# A two-helix grip on a Streptomyces SMI1/KNR4 family protein

The surface covered by the binder was a largely nonpolar stretch of a Streptomyces SMI1/KNR4 family protein, where an aromatic-rich helix lay beside short strands and loops. A 63-residue minibinder met it with two helices. All structures and outcomes here were computed from models of the interface, and none was measured.

Target sequence: MQGRWRWEGDGADLADLSRLAEPFPDRGPDPKLLDDLLAQRPEEEDFDDIEDFDDAIEAWDERWEAVMFAPERTVGAIVISHLGCAQREWLIISGSNRGTIWSDCRVDDVDLAPLLDDDSAPVTFARWYTDWLEKAERTALSAL

Starting binder: MDRERLRILVRAFAEHRFSGEMSEEEIRAIFEIVKEQFGLSEDEYREAYDEFMRVYEERLRRR

A model of the two together, with the target as the first chain:
Amino acid sequence: MQGRWRWEGDGADLADLSRLAEPFPDRGPDPKLLDDLLAQRPEEEDFDDIEDFDDAIEAWDERWEAVMFAPERTVGAIVISHLGCAQREWLIISGSNRGTIWSDCRVDDVDLAPLLDDDSAPVTFARWYTDWLEKAERTALSAL
Amino acid sequence: MDRERLRILVRAFAEHRFSGEMSEEEIRAIFEIVKEQFGLSEDEYREAYDEFMRVYEERLRRR
């Protein structure tokens, strides 16, 4: 299978406009929290009854998702682009990363990360949008 | 950025970039970033915002 199925938060907007003034977090979840949680992931061979394993893995999945998709992870930001397959781009409104575009591929277990240019600098909204506009103009010209 | 280029950018933004409805709060937040990053004067900012809102609201009324 070449890709993942679409993230099923269809129609759900993860932006919380009541929290736009709160600073967008500089960091993802605490690495020790993630390491501890991964170490607790149930393994099927540790269970005699498959239903007990299924219950344990479901509970673990809920804890994992609560960390990776916590509402606090996207305060101070708005969704500005949908890339499909539940992948998104965010414009940061508040905090030290204000005015940059961030990639959201958490459905693929990839943390929120800034889009970076060829010099590893964060891509700004102005650059993101003008690059899009210039590409659209170039495409229109090449269709002659 | 000259004014004609700004008007083109704003109209394209209003007509093509947003697939759904946006609250006025979201639009305002975006346009503060636009003012900062494109280096708009207060008059340019107000003109751009007003042009965006006019085009955006006309688009909504068409549906």
């Amino acid at each position: 299978m070449q890709g993942r199925w679409r993230w099923e938060g269809d129609g759900a907007d993860l932006a919380d406009l009541s929290r736009l003034a709160e600073p967008f977090p500089d960091r993802g979840p605490d690495p020790k929290l993630l390491d501890d949680l991964l170490a607790q992931r149930p393994e099927e061979e540790d269970f005699d009854d498959i239903e007990d394993f299924d219950d344990a893995i479901e509970a673990w999945d809920e804890r994992w998702e609560a960390v990776m998709f916590a509402p606090e992870r996207t305060v101070g930001a708005i969704v500005i682009s949908h890339l499909g397959c539940a992948q998104r781009e965010w414009l940061i409104i508040s905090g030290s990363n204000r005015g940059t575009i961030w990639s959201d591929c958490r459905v693929d277990d990839v943390d929120l990360a800034p889009l970076l240019d060829d010099d590893s600098a964060p891509v700004t909204f102005a650059r993101w949008y003008t690059d899009w506009l210039e590409k659209a103009e170039r495409t229109a010209l090449s269709a002659l | 950025m000259d004014r004609e280029r700004l008007r083109i950018l704003v109209r394209a933004f209003a007509e093509h970039r947003f697939s759904g409805e946006m609250s006025e709060e979201e639009i305002r937040a975006i346009f503060e970033i636009v003012k900062e990053q494109f280096g708009l004067s207060e008059d340019e900012y107000r003109e751009a915002y007003d042009e965006f809102m006019r085009v955006y609201e006309e688009r909504l009324r068409r549906r």

The binder's first helix lay along target Trp128, Tyr129 and Trp132, while its second ran from target Leu17 and Ile78 to Arg98 and Phe125. Each mutant was built on, and compared with, the current lead, initially the starting design. Mutations always refer to the binder.

## The two helices around target Phe125 and Tyr129

The first mutant combined Leu9Glu, Ala12Phe and Ala29Gly. Leu9 had packed on target Tyr129, Ala12 had grazed Tyr129 and Leu133, and Ala29 had rested on Ile93. Predicted binding was weaker. Phe12 reached target Trp132 and Ala136, but Glu9 packed on Leu133 instead of Tyr129, and Gly29 scarcely met Ile93. The lost nonpolar packing may have outweighed the gain.

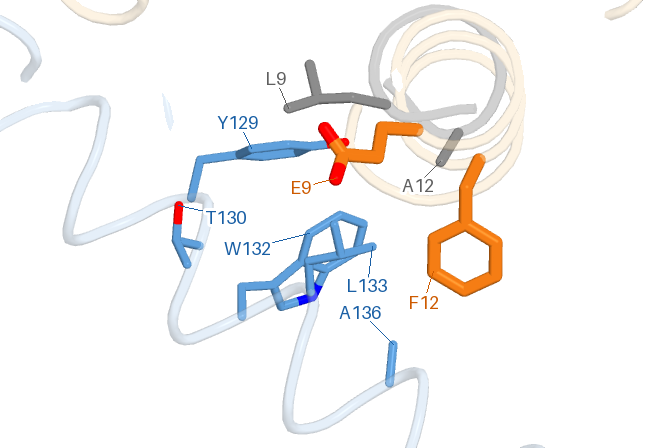
Ala12Phe and Leu9Glu near target Tyr129, Trp132 and Leu133, with old side chains gray, new ones orange and target residues blue. In every panel, a dashed line is a polar contact in that particular model; the description keeps to bonds found in a majority of the models.

Phe13Ile, Ala29Gly and Gln37Lys came next. Phe13 had lain against target Phe125 and Tyr129, Ala29 against Ile93, and Gln37 had hydrogen-bonded to the backbone of Gly99, Phe125 and Ala126. This mutant ranked far lower, with no reliable pose. Lysine cannot both donate and accept hydrogen bonds as an amide does, though any of the mutations could have contributed.

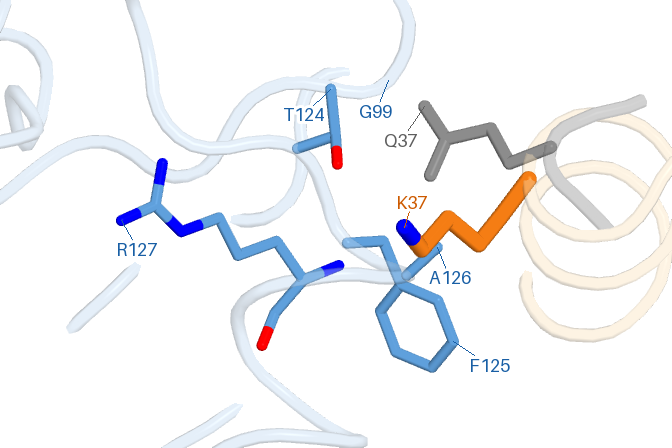
Gln37Lys, laid onto the earlier pose, beside target Gly99, Phe125 and Ala126.

Glu32Asp and Phe38Arg altered the second helix, where Glu32 had brushed target Arg98 and Phe38 had packed on Phe125, Ala126 and Thr130. The pair was predicted to bind worse. Asp32 remained peripheral, while Arg38 hydrogen-bonded to target Thr130 and the Ala126 backbone but left Phe125. Those bonds apparently did not make up for the ring.

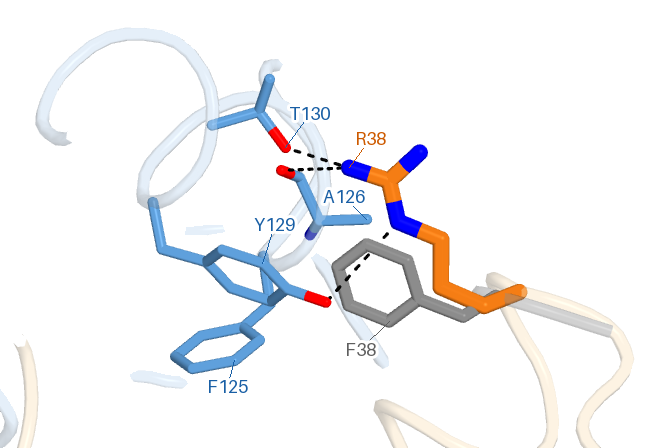
Phe38Arg among target Phe125, Ala126 and Thr130.

## The strand face and target Arg98

Ala29Val enlarged the residue on target Ile93, and Glu36Trp replaced the salt-bridge partner of target Arg98. Together they were predicted to be tolerated, with no clear gain, and the lead stayed. Val29 still covered Ile93 and Trp36 packed on Arg98, so packing may have compensated for the lost charge pair.

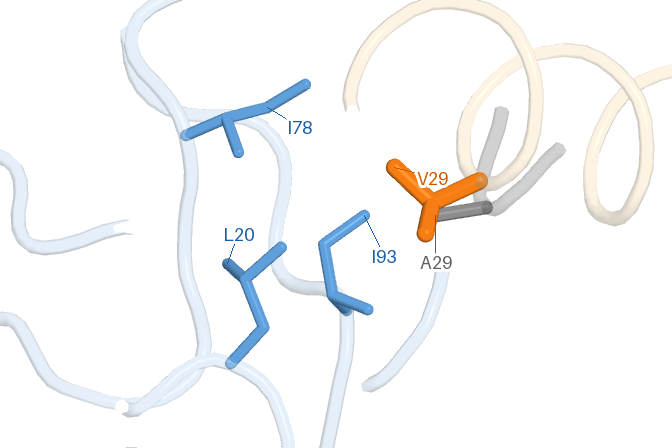
Ala29Val near target Leu20, Ile78 and Ile93.

Glu32Lys and Ile33Lys followed. Glu32 had only skirted target Arg98, whereas Ile33 had nestled against Arg98, Gly99 and Phe125. Predicted affinity was far lower, and no dependable pose emerged. Positive charges near the arginine, one replacing a nonpolar contact, offered a plausible explanation.

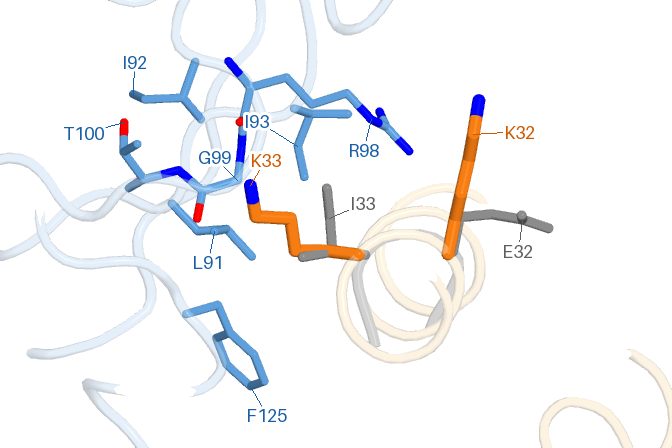
Ile33Lys and Glu32Lys, laid onto the earlier pose, near target Arg98, Gly99 and Phe125.

Ile33Glu put the opposite charge at that site, alongside Ala12Gly, which trimmed a residue lightly touching target Tyr129 and Leu133. The mutant ranked lower. Glu33 formed a salt bridge with target Arg98, but binder Glu36 lost its own, and position 33 no longer packed on Gly99 or Phe125. Exchanging bridge partners probably gained little, and glycine may also have loosened the first helix.

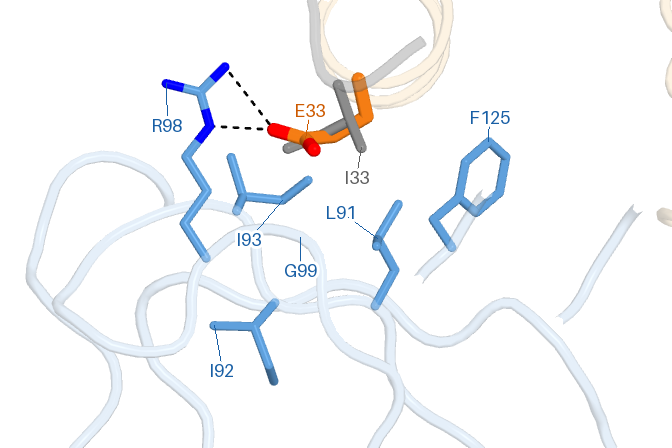
Ile33Glu beside target Leu91, Arg98 and Phe125.

Glu26Tyr was paired with Glu32Asp; the glutamates had packed on target Leu17 and grazed Arg98, respectively. Predicted binding was essentially unchanged, and neither was kept. Tyr26 packed on target Ile78 and hydrogen-bonded to the Val79 backbone. Binder Phe13 and Arg17 meanwhile lost some aromatic contacts, perhaps cancelling the benefit.

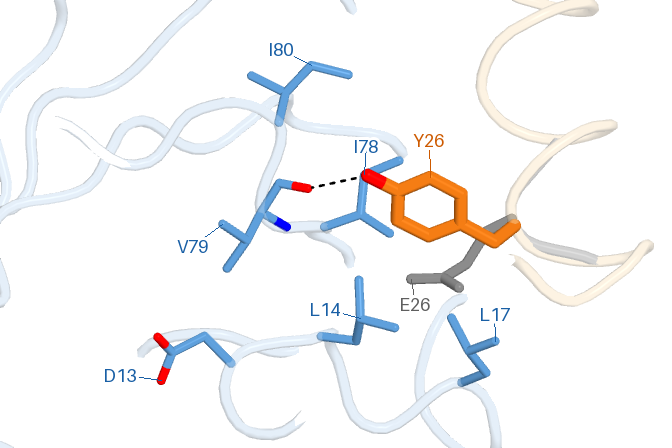
Glu26Tyr near target Leu17, Ile78 and Val79.

## The face of the target's aromatic helix

Val34Ile and Phe38Trp enlarged two residues on target Phe125, the latter also touching Ala126 and Thr130. The mutant ranked about level with the current lead, which was retained. Ile34 stayed on Phe125, while Trp38 packed on Ala126 and Tyr129. Extra bulk seemed merely to redistribute contact.

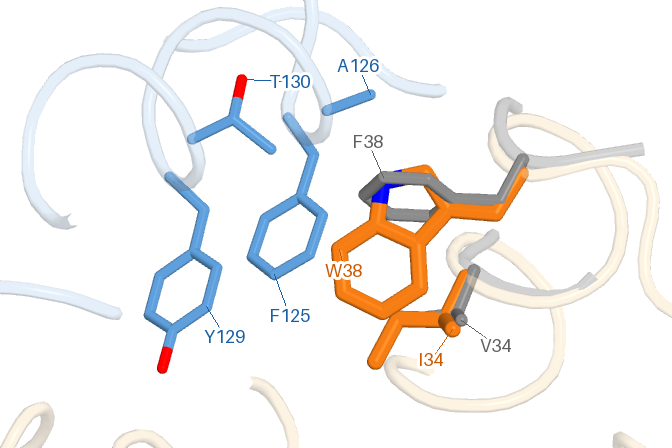
Phe38Trp and Val34Ile by target Phe125, Ala126 and Tyr129.

Another mutant joined His16Tyr, Gly20Ala and Phe38Tyr. His16 had just reached target Trp132, the loop residue Gly20 had made no lasting contact, and Phe38 had covered Phe125, Ala126 and Thr130. Predicted binding was stronger, and this became the current lead. Tyr16 packed on Trp132, while Ala20 stayed off the target. Tyr38 kept a ring on Phe125 and hydrogen-bonded to Thr130 and the Ala126 backbone, combining what phenylalanine and arginine had offered separately. Either tyrosine could have helped, but no mutation was isolated.

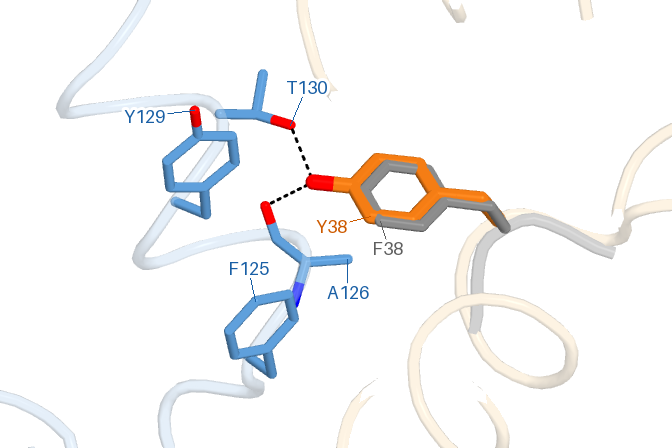
Phe38Tyr with target Phe125, Ala126 and Thr130.

Phe13Lys, Glu25Trp and Ile33Gln were then introduced. Phe13 had packed on target Phe125 and Tyr129, Glu25 on Leu20, and Ile33 on Leu91, Ile93, Arg98, Gly99 and Phe125. The set was predicted to be severely damaging and yielded no credible pose. Making both neighbours of Phe125 polar probably undermined the nonpolar centre of the interface.

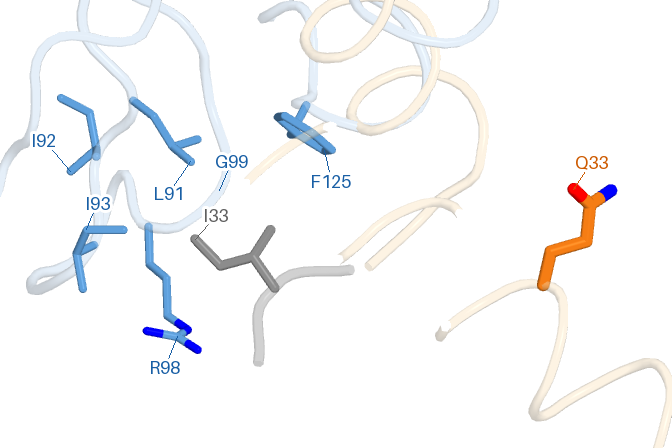
Ile33Gln, laid onto the earlier pose, among target Leu91, Ile93, Arg98 and Phe125.

Arg17Lys and Phe18Leu changed the end of the first helix and the adjoining loop. In the current lead, Arg17 had no persistent target contact and Phe18 packed on target Ile80. Predicted affinity was higher, so both were carried forward. Lys17 lay against target Trp128, Tyr129 and Trp132, whereas Leu18 only grazed Ile80. A lysine's methylene chain and charged tip suit aromatic faces, but arginine had reached these rings in the starting design, so the smaller loop residue may also have mattered.

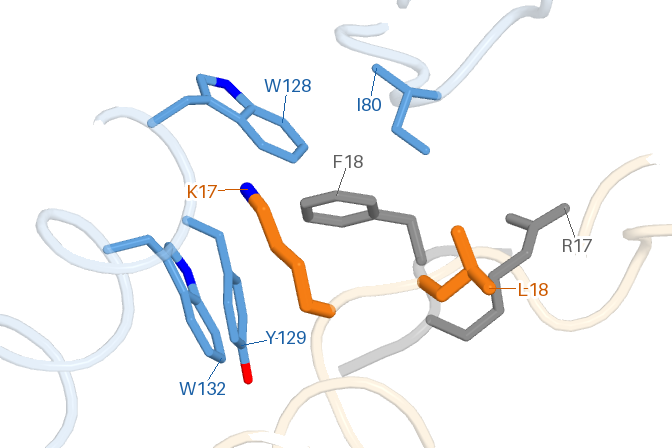
Arg17Lys and Phe18Leu near target Ile80, Trp128, Tyr129 and Trp132, with the old binder laid onto the new pose.

## The rim and the nonpolar centre

Arg5Met, Leu9Phe and Glu26Met replaced residues that had, respectively, formed a salt bridge with target Glu137, packed on Tyr129, and lain against Leu17 and Ile78. The mutant was predicted to bind much worse. Phe9 and Met26 kept their predecessors' partners, but Met5 made no stable contact, the pose shifted, and binder Ile30 left target Ile80. Losing the salt bridge may have freed the binder to slide.

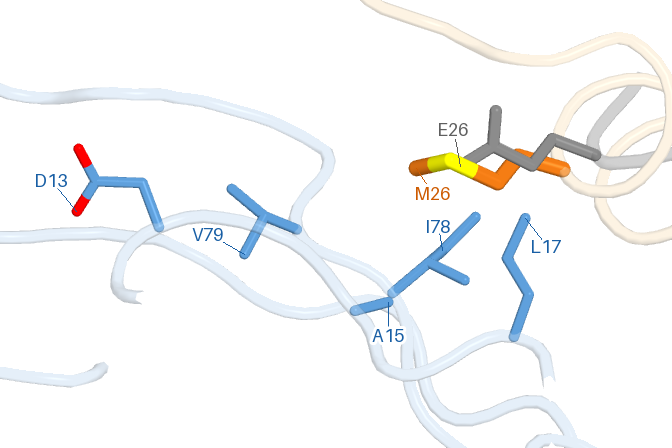
Glu26Met beside target Leu17 and Ile78.

Leu18Arg and Ile33Thr exchanged a faint contact with target Ile80 and a close one with Arg98, Gly99 and Phe125. Predicted binding was far weaker, and the binder could not be placed with confidence. Threonine shares isoleucine's branching but is smaller and more polar, which probably suited this site poorly, though the new loop charge may have contributed.

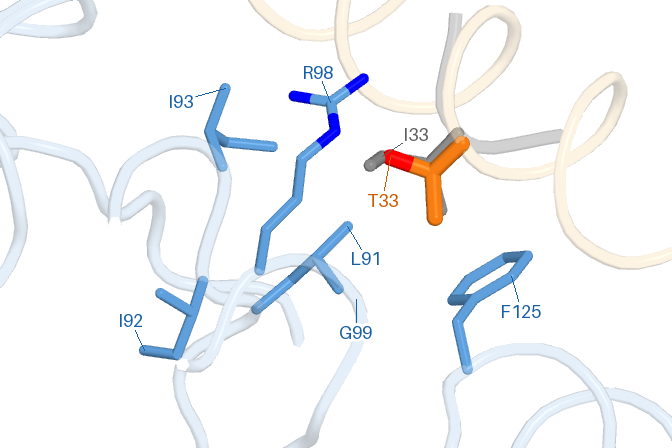
Ile33Thr, laid onto the earlier pose, near target Arg98, Gly99 and Phe125.

Phe13Leu, Tyr16Arg and Glu26Thr were tried together. Phe13 had spanned target Phe125 and Tyr129, Tyr16 had packed on Trp132, and Glu26 on Leu17 and Ile78. This mutant ranked lower. Leu13 held Tyr129 but not Phe125, Arg16 and Thr26 made only glancing contacts, and binder Ile30 lost target Ile80 and Phe125. Thinner packing across the interface was the likely cause.

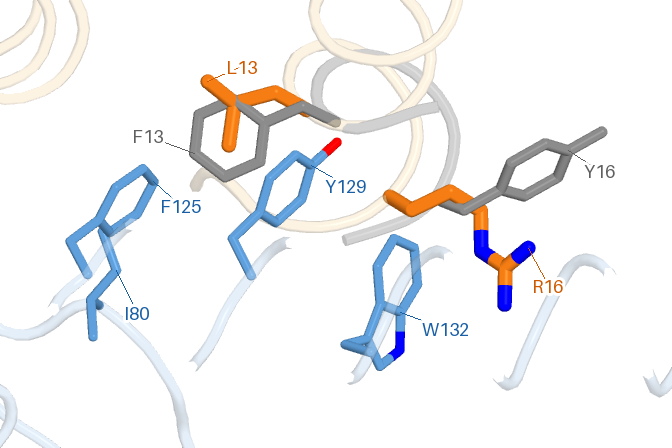
Phe13Leu and Tyr16Arg by target Phe125, Tyr129 and Trp132.

Glu26Asp and Glu36Asp each removed a methylene, from the residue on target Leu17 and Ile78 and from the partner of Arg98. Predicted affinity was much lower. Asp36 kept the salt bridge, but Asp26 moved to target Leu20 as the pose shifted, and binder Ala29 and Ile30 lost nonpolar contacts. With charge conserved, side-chain reach or aspartate's poorer fit in helices probably mattered.

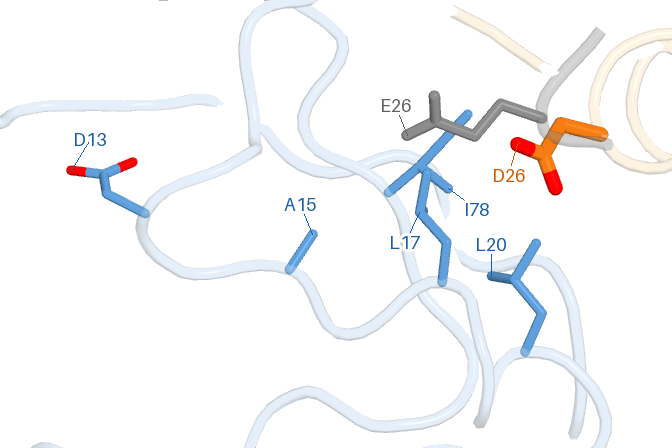
Glu26Asp near target Leu17, Leu20 and Ile78.

## The target's backbone site and neighbouring rings

Glu26Arg reversed the charge beside target Leu17 and Ile78, while Gln37Glu altered the amide bonded to the backbone of Gly99, Phe125 and Ala126. The combination was predicted to be strongly damaging. Arg26 kept its packing and Glu37 still bonded to Phe125 and Ala126, but the Gly99 bond vanished, as did both hydrogen bonds of binder Tyr38. A carboxylate cannot donate to a backbone carbonyl, which may have unsettled this site.

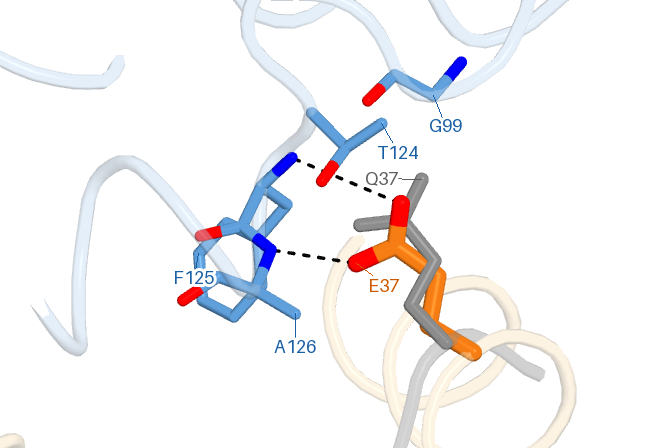
Gln37Glu beside target Gly99, Phe125 and Ala126.

Arg5Asn, Val34Leu and Gln37Trp replaced the salt bridge to target Glu137, a contact with Phe125, and the same backbone-binding amide. The mutant ranked far lower. It adopted a different pose, with Asn5 at target Leu17 and Ser18, Leu34 grazing Ile78, and Trp37 on Ser81. Removing polar anchors from both helices plausibly cost the binder its orientation.

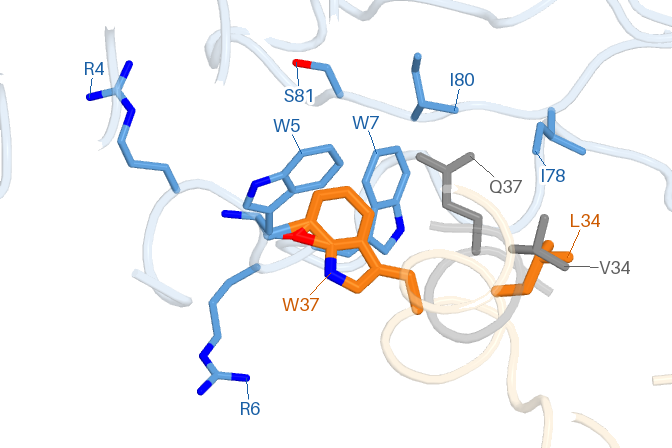
Gln37Trp and Val34Leu near target Ile78, Ile80 and Ser81, with the old binder laid onto the new pose.

Tyr16His, Lys17Arg and Tyr38Phe restored starting residues. Tyr16 had packed on target Trp132, Lys17 on Trp128, Tyr129 and Trp132, and Tyr38 had hydrogen-bonded to Ala126 and Thr130. Predicted binding was weaker. His16 and Arg17 kept those aromatic partners, and Arg17 added a hydrogen bond to target Ser81, but Phe38 could only pack. The missing hydroxyl was the clearest loss, although the result supported the replaced residues only as a group.

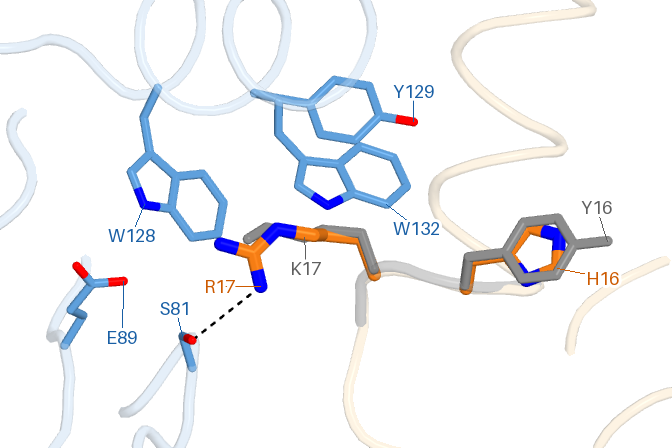
Lys17Arg and Tyr16His near target Ser81, Trp128, Tyr129 and Trp132.

Ile30Glu changed a residue packed on target Ile78, Ile80 and Phe125, and Gln37Ser shortened the one bonded to Gly99, Phe125 and Ala126. The mutant was predicted to bind far worse and gave no trustworthy pose. Burying a charge was probably costly, and serine was likely too short to span the backbone site.

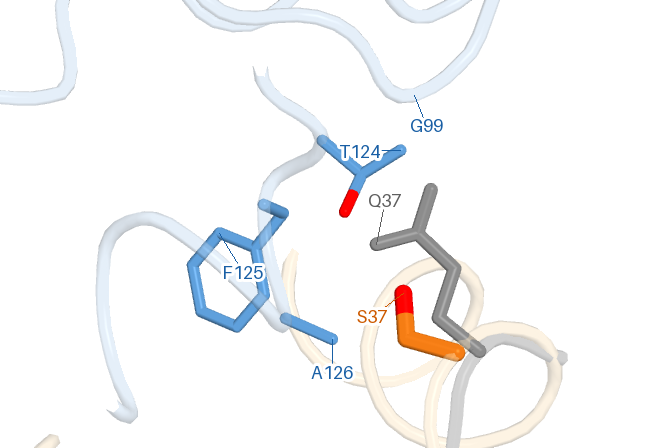
Gln37Ser, laid onto the earlier pose, near target Gly99, Phe125 and Ala126.

## What the target asked of a binder

The best design carried His16Tyr, Arg17Lys, Phe18Leu, Gly20Ala and Phe38Tyr. It ranked far higher than the start, with a confidently predicted interface.

Final binder: MDRERLRILVRAFAEYKLSAEMSEEEIRAIFEIVKEQYGLSEDEYREAYDEFMRVYEERLRRR

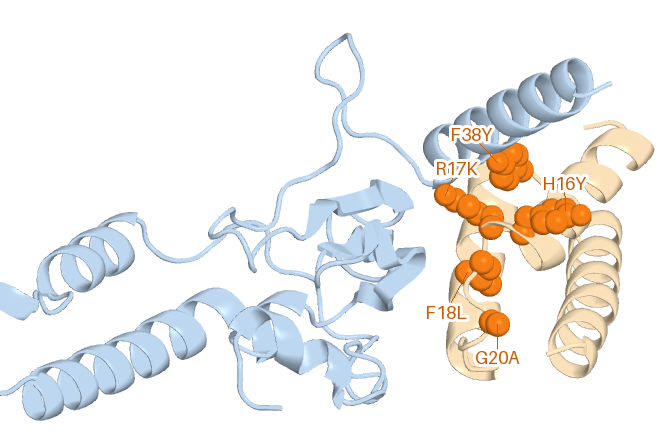
The final complex, with the target pale blue, the binder pale orange and side chains that differ from the start as orange spheres.

Although mutations were always tested in combination, the predictions favored a nonpolar centre of binder Phe13, Ile30, Ile33 and Val34 around target Phe125. Along the target's aromatic helix they favored Leu9, Tyr16 and Lys17 in the binder. Polar groups fared best as precisely placed anchors: the binder's Gln37 amide on the target backbone, its Tyr38 hydroxyl at Ala126 and Thr130, and its Arg5 opposite Glu137.

The models left room for valine at binder position 29, isoleucine at 34, tyrosine at 26 and tryptophan at 36, without gain. They argued against polar or charged residues at 13, 30 and 33, glycine at 29, shortening the glutamates at 26 and 36 together, and every replacement tried for Gln37.